Designing a minibinder against a putative pre-16S rRNA nuclease from Bacillota

Target sequence: MRILGVDYGDARTGLSVSDPSGFLAGSPSVIHEWNYERLVDRLVAFVAENRIEEIVLGWPKNMDGTAGPRAEKCEALARTLEERTGRPVTLWDERRTTVAAHDILHQSGKKSKKHRESVDAVAASLILQGYLDFRRRQQQAGGRREE

Starting binder: MSEEEEDIVIRYLVLLFQDMLKNLGISREEAMKIIKDQMKSFNVNSEDFFERFLKRLEEVMSQ

Folding the sequences together gives this model.
């Protein structure tokens, strides 16, 4: 089961693809695209080309839990991707990571003008791995696999 | 890639290594092979980068 992690950004969007068993985040990459509609097109194509079965999208809510403009953009993107790909899209709250992981997410998420393709993909990898670990624990706690 | 950028990737890989051992039941040997594959994927598979990763890992694991 290949799962795609996405860290949406205005100019650079980080990607990470799980192994076929949905166990570990890997395959980091970045889409450089400022145009929203072209970004959606490229993500839809990526999902089809890589046989992605589920999408996990970072959800950058404010520290108080409210959704700001960036979080709202991610919510809209999630709906669009679900419609266009027919694949389930999970919004993953970035605050659900360990303190150490959250610190790295913060540093990698600054996305300053300096080139950081590998760094841009770190955030997507952390988002994906956090979701994969959560999903595994839910399966272990429930004693069954959810589709 | 700058040293700051490489440090961010190293910190991620150390966290991933710890998670594999503690939460995923992956042996140290297998975890190290996975880390090396991840370095290739991040385009940071130099011998120097790997030695820096090992140094950081030893510091973290010895605490």
């Amino acid at each position: 089961m290949r799962i795609l992690g996405v860290d949406y950004g205005d100019a650079r969007t980080g990607l990470s693809v799980s192994d076929p068993s949905g166990f570990l985040a890997g395959s980091p990459s970045v889409i450089h695209e400022w145009n929203y509609e072209r970004l959606v097109d490229r993500l839809v194509a990526f999902v089809a080309e890589n046989r992605i079965e589920e999408i996990v999208l970072g959800w950058p809510k404010n520290m108080d839990g409210t959704a700001g403009p960036r979080a709202e953009k991610c919510e809209a993107l999630a709906r669009t991707l679900e419609e266009r790909t027919g694949r389930p899209v999970t919004l993953w709250d970035e605050r659900r990571t360990t303190v150490a992981a959250h610190d790295i997410l913060h540093q990698s998420g600054k996305k300053s003008k300096k080139h950081r393709e590998s760094v841009d993909a770190v955030a997507a990898s952390l988002i994906l791995q956090g979701y994969l670990d959560f999903r595994r624990r839910q399966q272990q706690a429930g004693g069954r696999r959810e589709e | 890639m700058s040293e700051e950028e490489e440090d961010i990737v190293i910190r991620y890989l150390v966290l991933l290594f710890q998670d594999m051992l503690k939460n995923l039941g992956i042996s140290r040997e297998e975890a190290m092979k996975i880390i090396k594959d991840q370095m290739k994927s991040f385009n940071v598979n130099s011998e120097d980068f790997f030695e820096r990763f090992l140094k950081r890992l030893e510091e973290v694991m010895s605490q």

All structures and binding outcomes here are computed predictions rather than measurements.

1. The first candidate changes E to D at position 58, a site in binder helix 3 with no lasting target contact. It ranks far below the starting design, which remains the current lead. No reliable complex emerges, and the contacts do not explain why, though aspartate's poorer helix propensity may contribute.

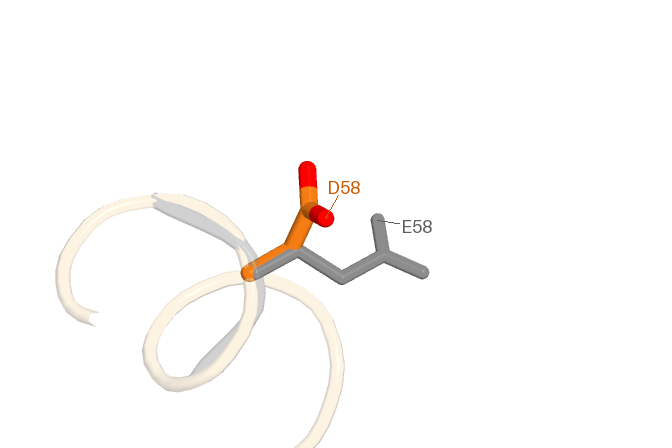
E to D at position 58, old side chain gray and new orange, with no target residue (blue in the close-ups) near enough to draw. These views use one predicted model apiece and draw its polar contacts as dashes; the text counts only contacts that most of the models share.

2. Next comes D to K at position 19 in helix 1, where the aspartate lies near the target's D133. Predicted affinity increases, and this becomes the current lead. The lysine rests against target Q129 and forms a salt bridge with D133, so the likely gain is a repulsion turned into an attraction.

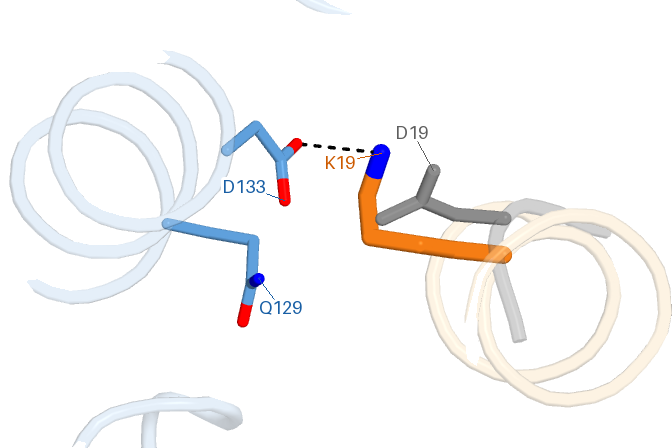
D to K at position 19, with target Q129 and D133.

3. This candidate combines E to Q at position 4, I to L at position 8 and K to R at position 19. Binder E4 has no steady partner, I8 touches target V119 and V122, and K19 pairs with target D133. The calculation strongly disfavors the set. It yields no dependable binding mode, so the responsible mutation is unclear.

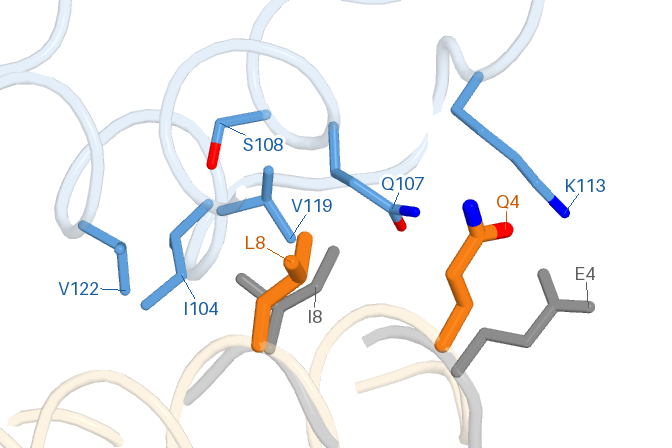
I to L at position 8 and E to Q at position 4, near target I104, K113, V119 and V122.

4. Here the mutations are K to E at position 22, off the interface, and F to Y at position 42, where the helix 2 ring lies against target P28, S118, A121 and V122. The pair scores far below the current lead. Tyrosine keeps those contacts and hydrogen bonds to target S125 and, through backbone, S118, while E22 stays unengaged. These contacts do not account for the drop.

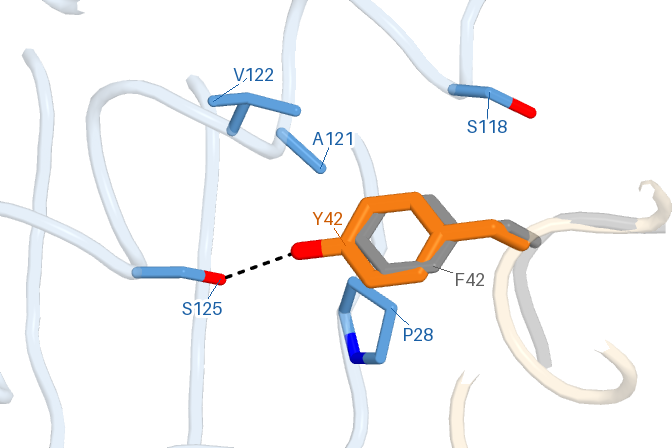
F to Y at position 42, with target P28, S118, A121, V122 and S125.

5. A single mutation, I to H at position 8, replaces the side chain touching target V119 and V122. It is predicted to be severely damaging. The binder cannot be placed reliably, plausibly because a polar ring suits this valine patch poorly.

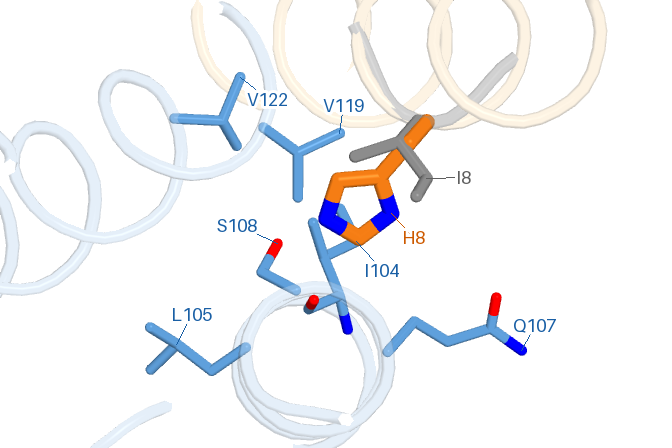
I to H at position 8, near target I104, V119 and V122.

6. With S to L at position 41, the candidate alters a helix 2 residue resting on target P28. Predicted affinity decreases sharply. No convincing complex forms; leucine may be too bulky for the space beside the proline.

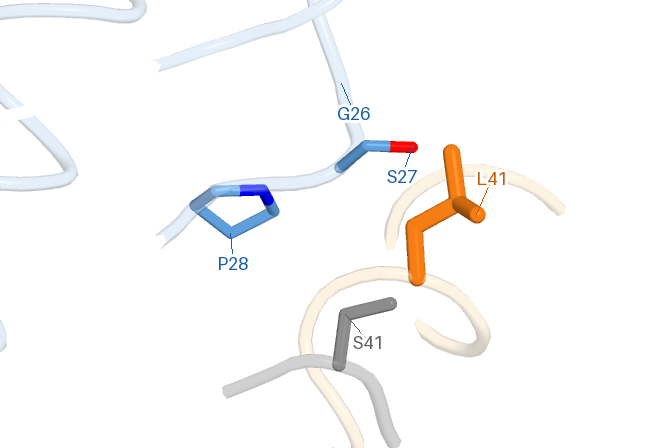
S to L at position 41, with target G26, S27 and P28.

7. Helix 1 receives E to Y at position 5 and M to W at position 20. The glutamate hydrogen bonds to target R116's backbone and touches V119, while the methionine meets target L24. This ranks much lower. The binding geometry is unresolved, and either large ring could be crowding the interface.

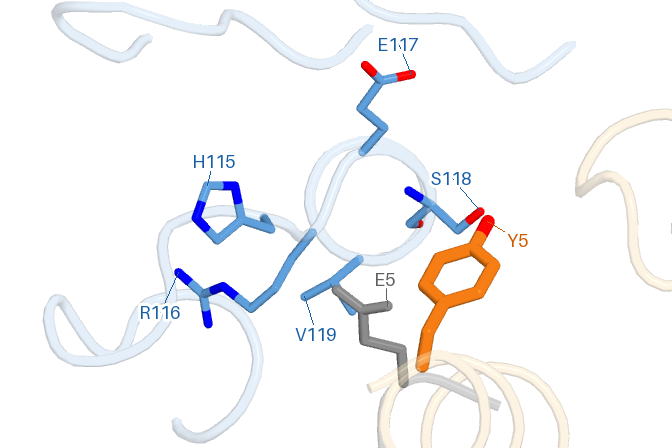
E to Y at position 5, with target H115 through V119.

8. This candidate makes I to L at position 8, Y to F at position 12 and I to L at position 34. On the target, the first site touches V119 and V122, the second V122, S125 and L126, and the third L24. It scores below the current lead. Binder F12 keeps the tyrosine's partners, but L8 shifts from target V122 toward I104, Q107 and S108, and binder L34 only grazes target L24. Side-chain shape may matter as much as hydrophobicity, though no mutation is isolated.

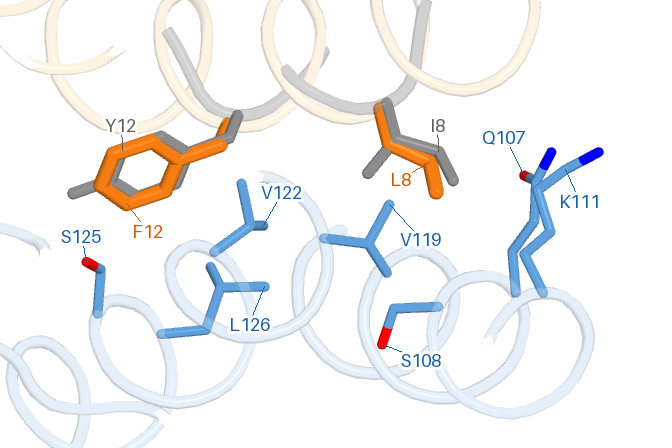
I to L at position 8 and Y to F at position 12, near target Q107, V119, V122 and L126.

9. Now F to K at position 42 replaces the ring covering target P28, S118, A121 and V122. The mutation is heavily disfavored by the calculation. No trustworthy pose results, probably because a flexible, charged chain fits this largely nonpolar site badly.

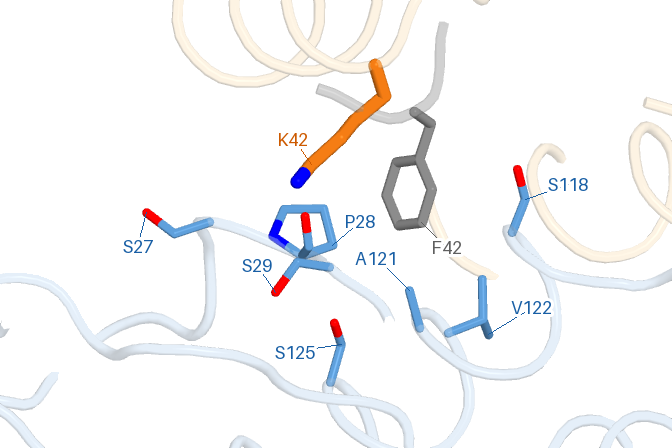
F to K at position 42, near target P28, A121 and V122.

10. The mutations are L to W at position 15, F to Y at position 42 and F to Y at position 50. Binder L15 touches target A100, A101 and I104, F42 occupies the site by target P28, and F50 has no regular target contact. The combination is predicted to be advantageous and becomes the current lead. W15 reaches target A101, L126 and Q129, Y42 again hydrogen bonds to target S118 and S125, and Y50 stays off the interface. The broader ring and added bonds may both help, but Y42 also appears in candidate 4, so it guarantees no gain.

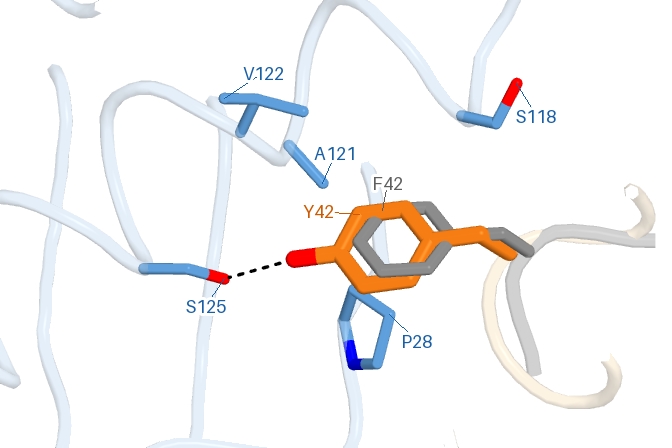
F to Y at position 42, among target P28, S118, A121, V122 and S125.

11. Next are R to E at position 11, L to V at position 24 and Y to M at position 42. The arginine forms a salt bridge with target D103, the loop leucine touches target F23, L24 and R136, and the tyrosine bonds to target S125. Predicted affinity decreases steeply. There is no reliable structure to inspect, but repulsion from D103 and loss of the ring are reasonable suspects.

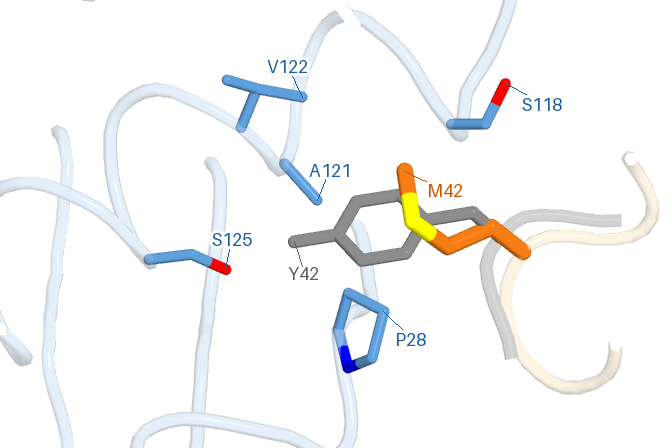
Y to M at position 42, near target P28, V122 and S125.

12. Helix 2 takes I to L at position 34, S to T at position 41 and Y to L at position 42, whose old side chains meet target L24, P28 and the site between P28 and S125, respectively. The candidate ranks far lower. T41 keeps its contact, L34 scarcely reaches target L24, and L42 retains only target P28. Losing the tyrosine's reach to the target helix probably contributes.

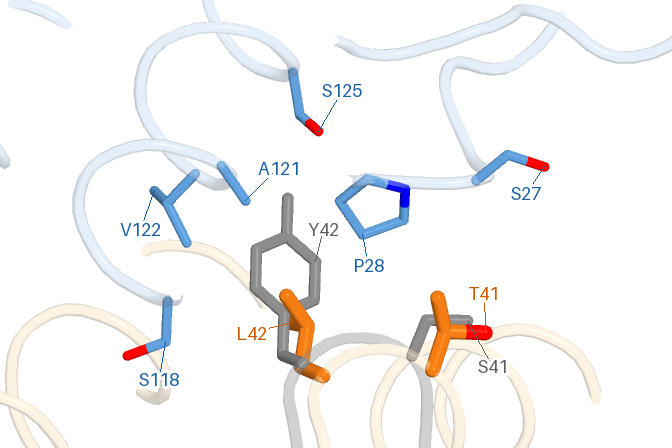
Y to L at position 42 and S to T at position 41, near target P28, V122 and S125.

13. This set comprises Y to H at position 12, M to W at position 20 and I to D at position 26. The tyrosine lies on target V122, S125 and L126, the methionine on target L24, and the loop isoleucine on target F23. It is predicted to be very damaging. H12 gains a hydrogen bond to target S125 and W20 keeps its partner, but D26 loses target F23, and binder I8, I34 and Y42 also shed contacts. The new bond apparently cannot offset the lost packing.

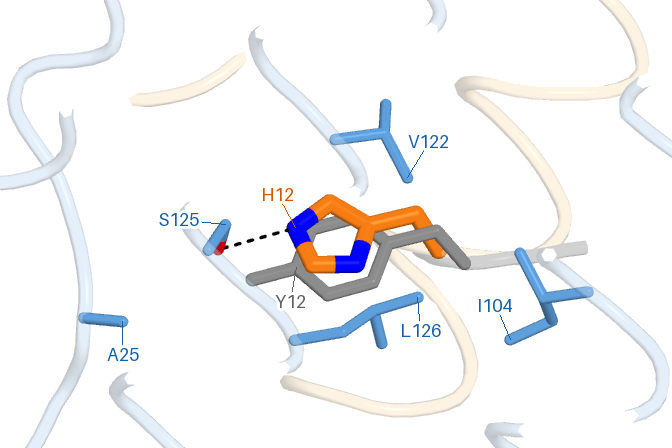
Y to H at position 12, near target V122, S125 and L126.

14. The lone mutation I to V at position 8 shortens a residue now touching target Q107 and V119. It is predicted to be tolerated, ranking about level, and the current lead stays. Valine sits on target V119 and V122. Elsewhere, binder R11 gains a hydrogen bond to target I104's backbone while binder E5, W15 and Y42 lose contacts, so the effects may cancel.

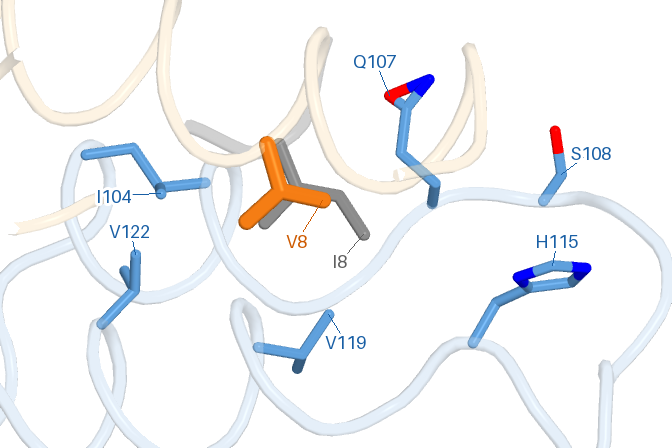
I to V at position 8, near target Q107, V119 and V122.

15. Here I to V at position 8 returns alongside S to D at position 41; the isoleucine touches target Q107 and V119, the serine target P28. The pair scores above the current lead and replaces it. V8 packs as in candidate 14, and D41 still meets target P28. Since valine alone is neutral, aspartate likely supplies the gain, although its contacts do not show how.

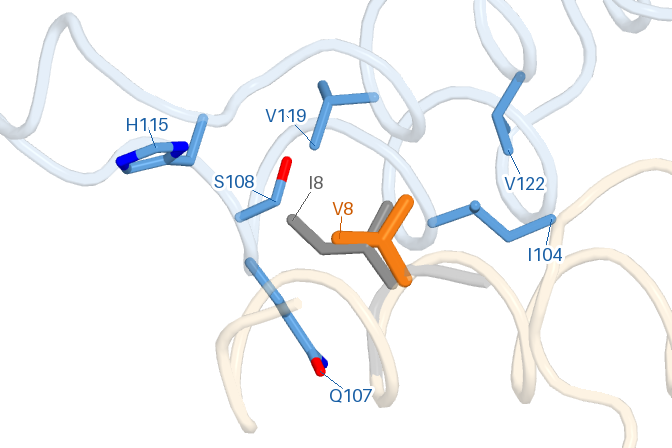
I to V at position 8, near target I104, V119 and V122.

16. This candidate pairs I to V at position 34, which touches target L24, with Q to I at position 38, which hydrogen bonds to target A25's backbone. The calculation disfavors it by a wide margin. No clear binding mode remains. Isoleucine's side chain cannot make that bond, and valine may fall short of its partner, so either could be responsible.

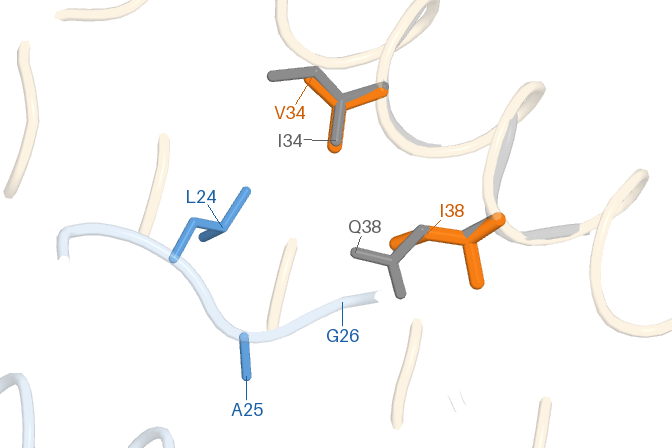
Q to I at position 38 and I to V at position 34, with target L24, A25 and G26.

17. The mutations are E to W at position 5, I to V at position 26 and Y to M at position 42. The old residues contact target H115 and R116, target F23, and the site between target P28 and S125, respectively. Predicted affinity decreases greatly. W5 finds target K114, R116 and V119, but V26 loses target F23 and M42 gives up target A121, V122 and S125. Those losses plausibly outweigh the new contacts.

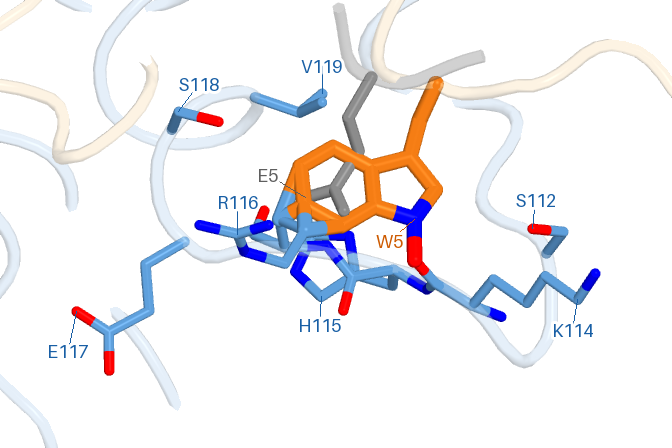
E to W at position 5, near target K114, R116 and V119.

18. Near the N-terminus come M to Q at position 1, E to K at position 6 and I to R at position 10. Only the methionine consistently touches the target, at S118. The candidate is favored by the calculation and becomes the current lead. Q1 hydrogen bonds to target S118, while K6 and R10 have no steady partners. The bond or the more positive charge could explain the gain.

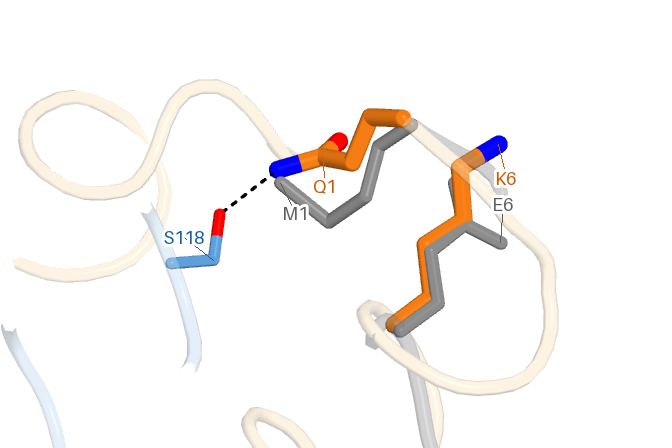
M to Q at position 1 and E to K at position 6, with target S118.

19. This candidate carries Q to R at position 1, N to Q at position 23 and L to M at position 24. Binder Q1 bonds to target S118, while binder N23 brushes target R136 and binder L24 rests against it. It ranks lower and is not kept. R1 merely skims target A121, Q23 changes little, and M24 moves to target F23 and L24. Losing the S118 bond or the R136 packing may be the cost.

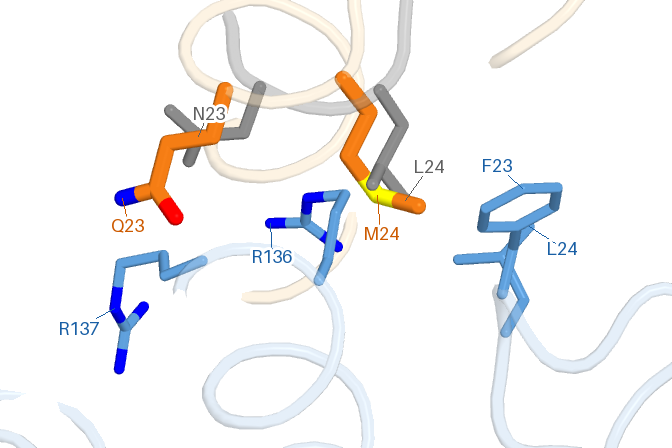
L to M at position 24 and N to Q at position 23, with target F23, L24, R136 and R137.

The best design overall is candidate 18, which ranks far above the start and has a confidently predicted interface. It carries forward Q1, K6, V8, R10, W15, K19, D41, Y42 and Y50.

Final binder: QSEEEKDVVRRYLVWLFQKMLKNLGISREEAMKIIKDQMKDYNVNSEDFYERFLKRLEEVMSQ

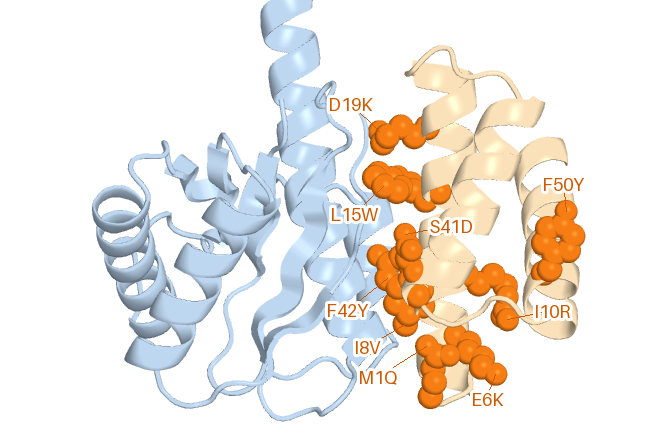
The final complex, with the target pale blue, the binder pale orange and side chains that differ from the start as orange spheres.

The predictions favor a nonpolar, aromatic core against the target helix spanning S118 to Q129. On the binder, that means valine or isoleucine at position 8 for target V119 and V122, tyrosine at 12 for target V122 and L126, tryptophan at 15 for target I104, L126 and Q129, and an aromatic at 42 between target P28 and V122, where tyrosine also bonds to S125.

Around this core, the clearest predicted preference is lysine at binder position 19 opposite target D133, followed by aspartate at 41 beside target P28. The best design also covers target L24 with binder L16, M20 and I34, and uses glutamines at 38 and 1 to hydrogen bond to target A25 and S118.

By these predictions, binder residues to avoid are histidine at 8, aspartate at 19 or 58, leucine at 41 and lysine at 42. Leucine at 8, aliphatic residues at 42 and replacements of binder E5, M20, I26 or I34 are also disfavored, though only in combinations, so their individual costs remain uncertain.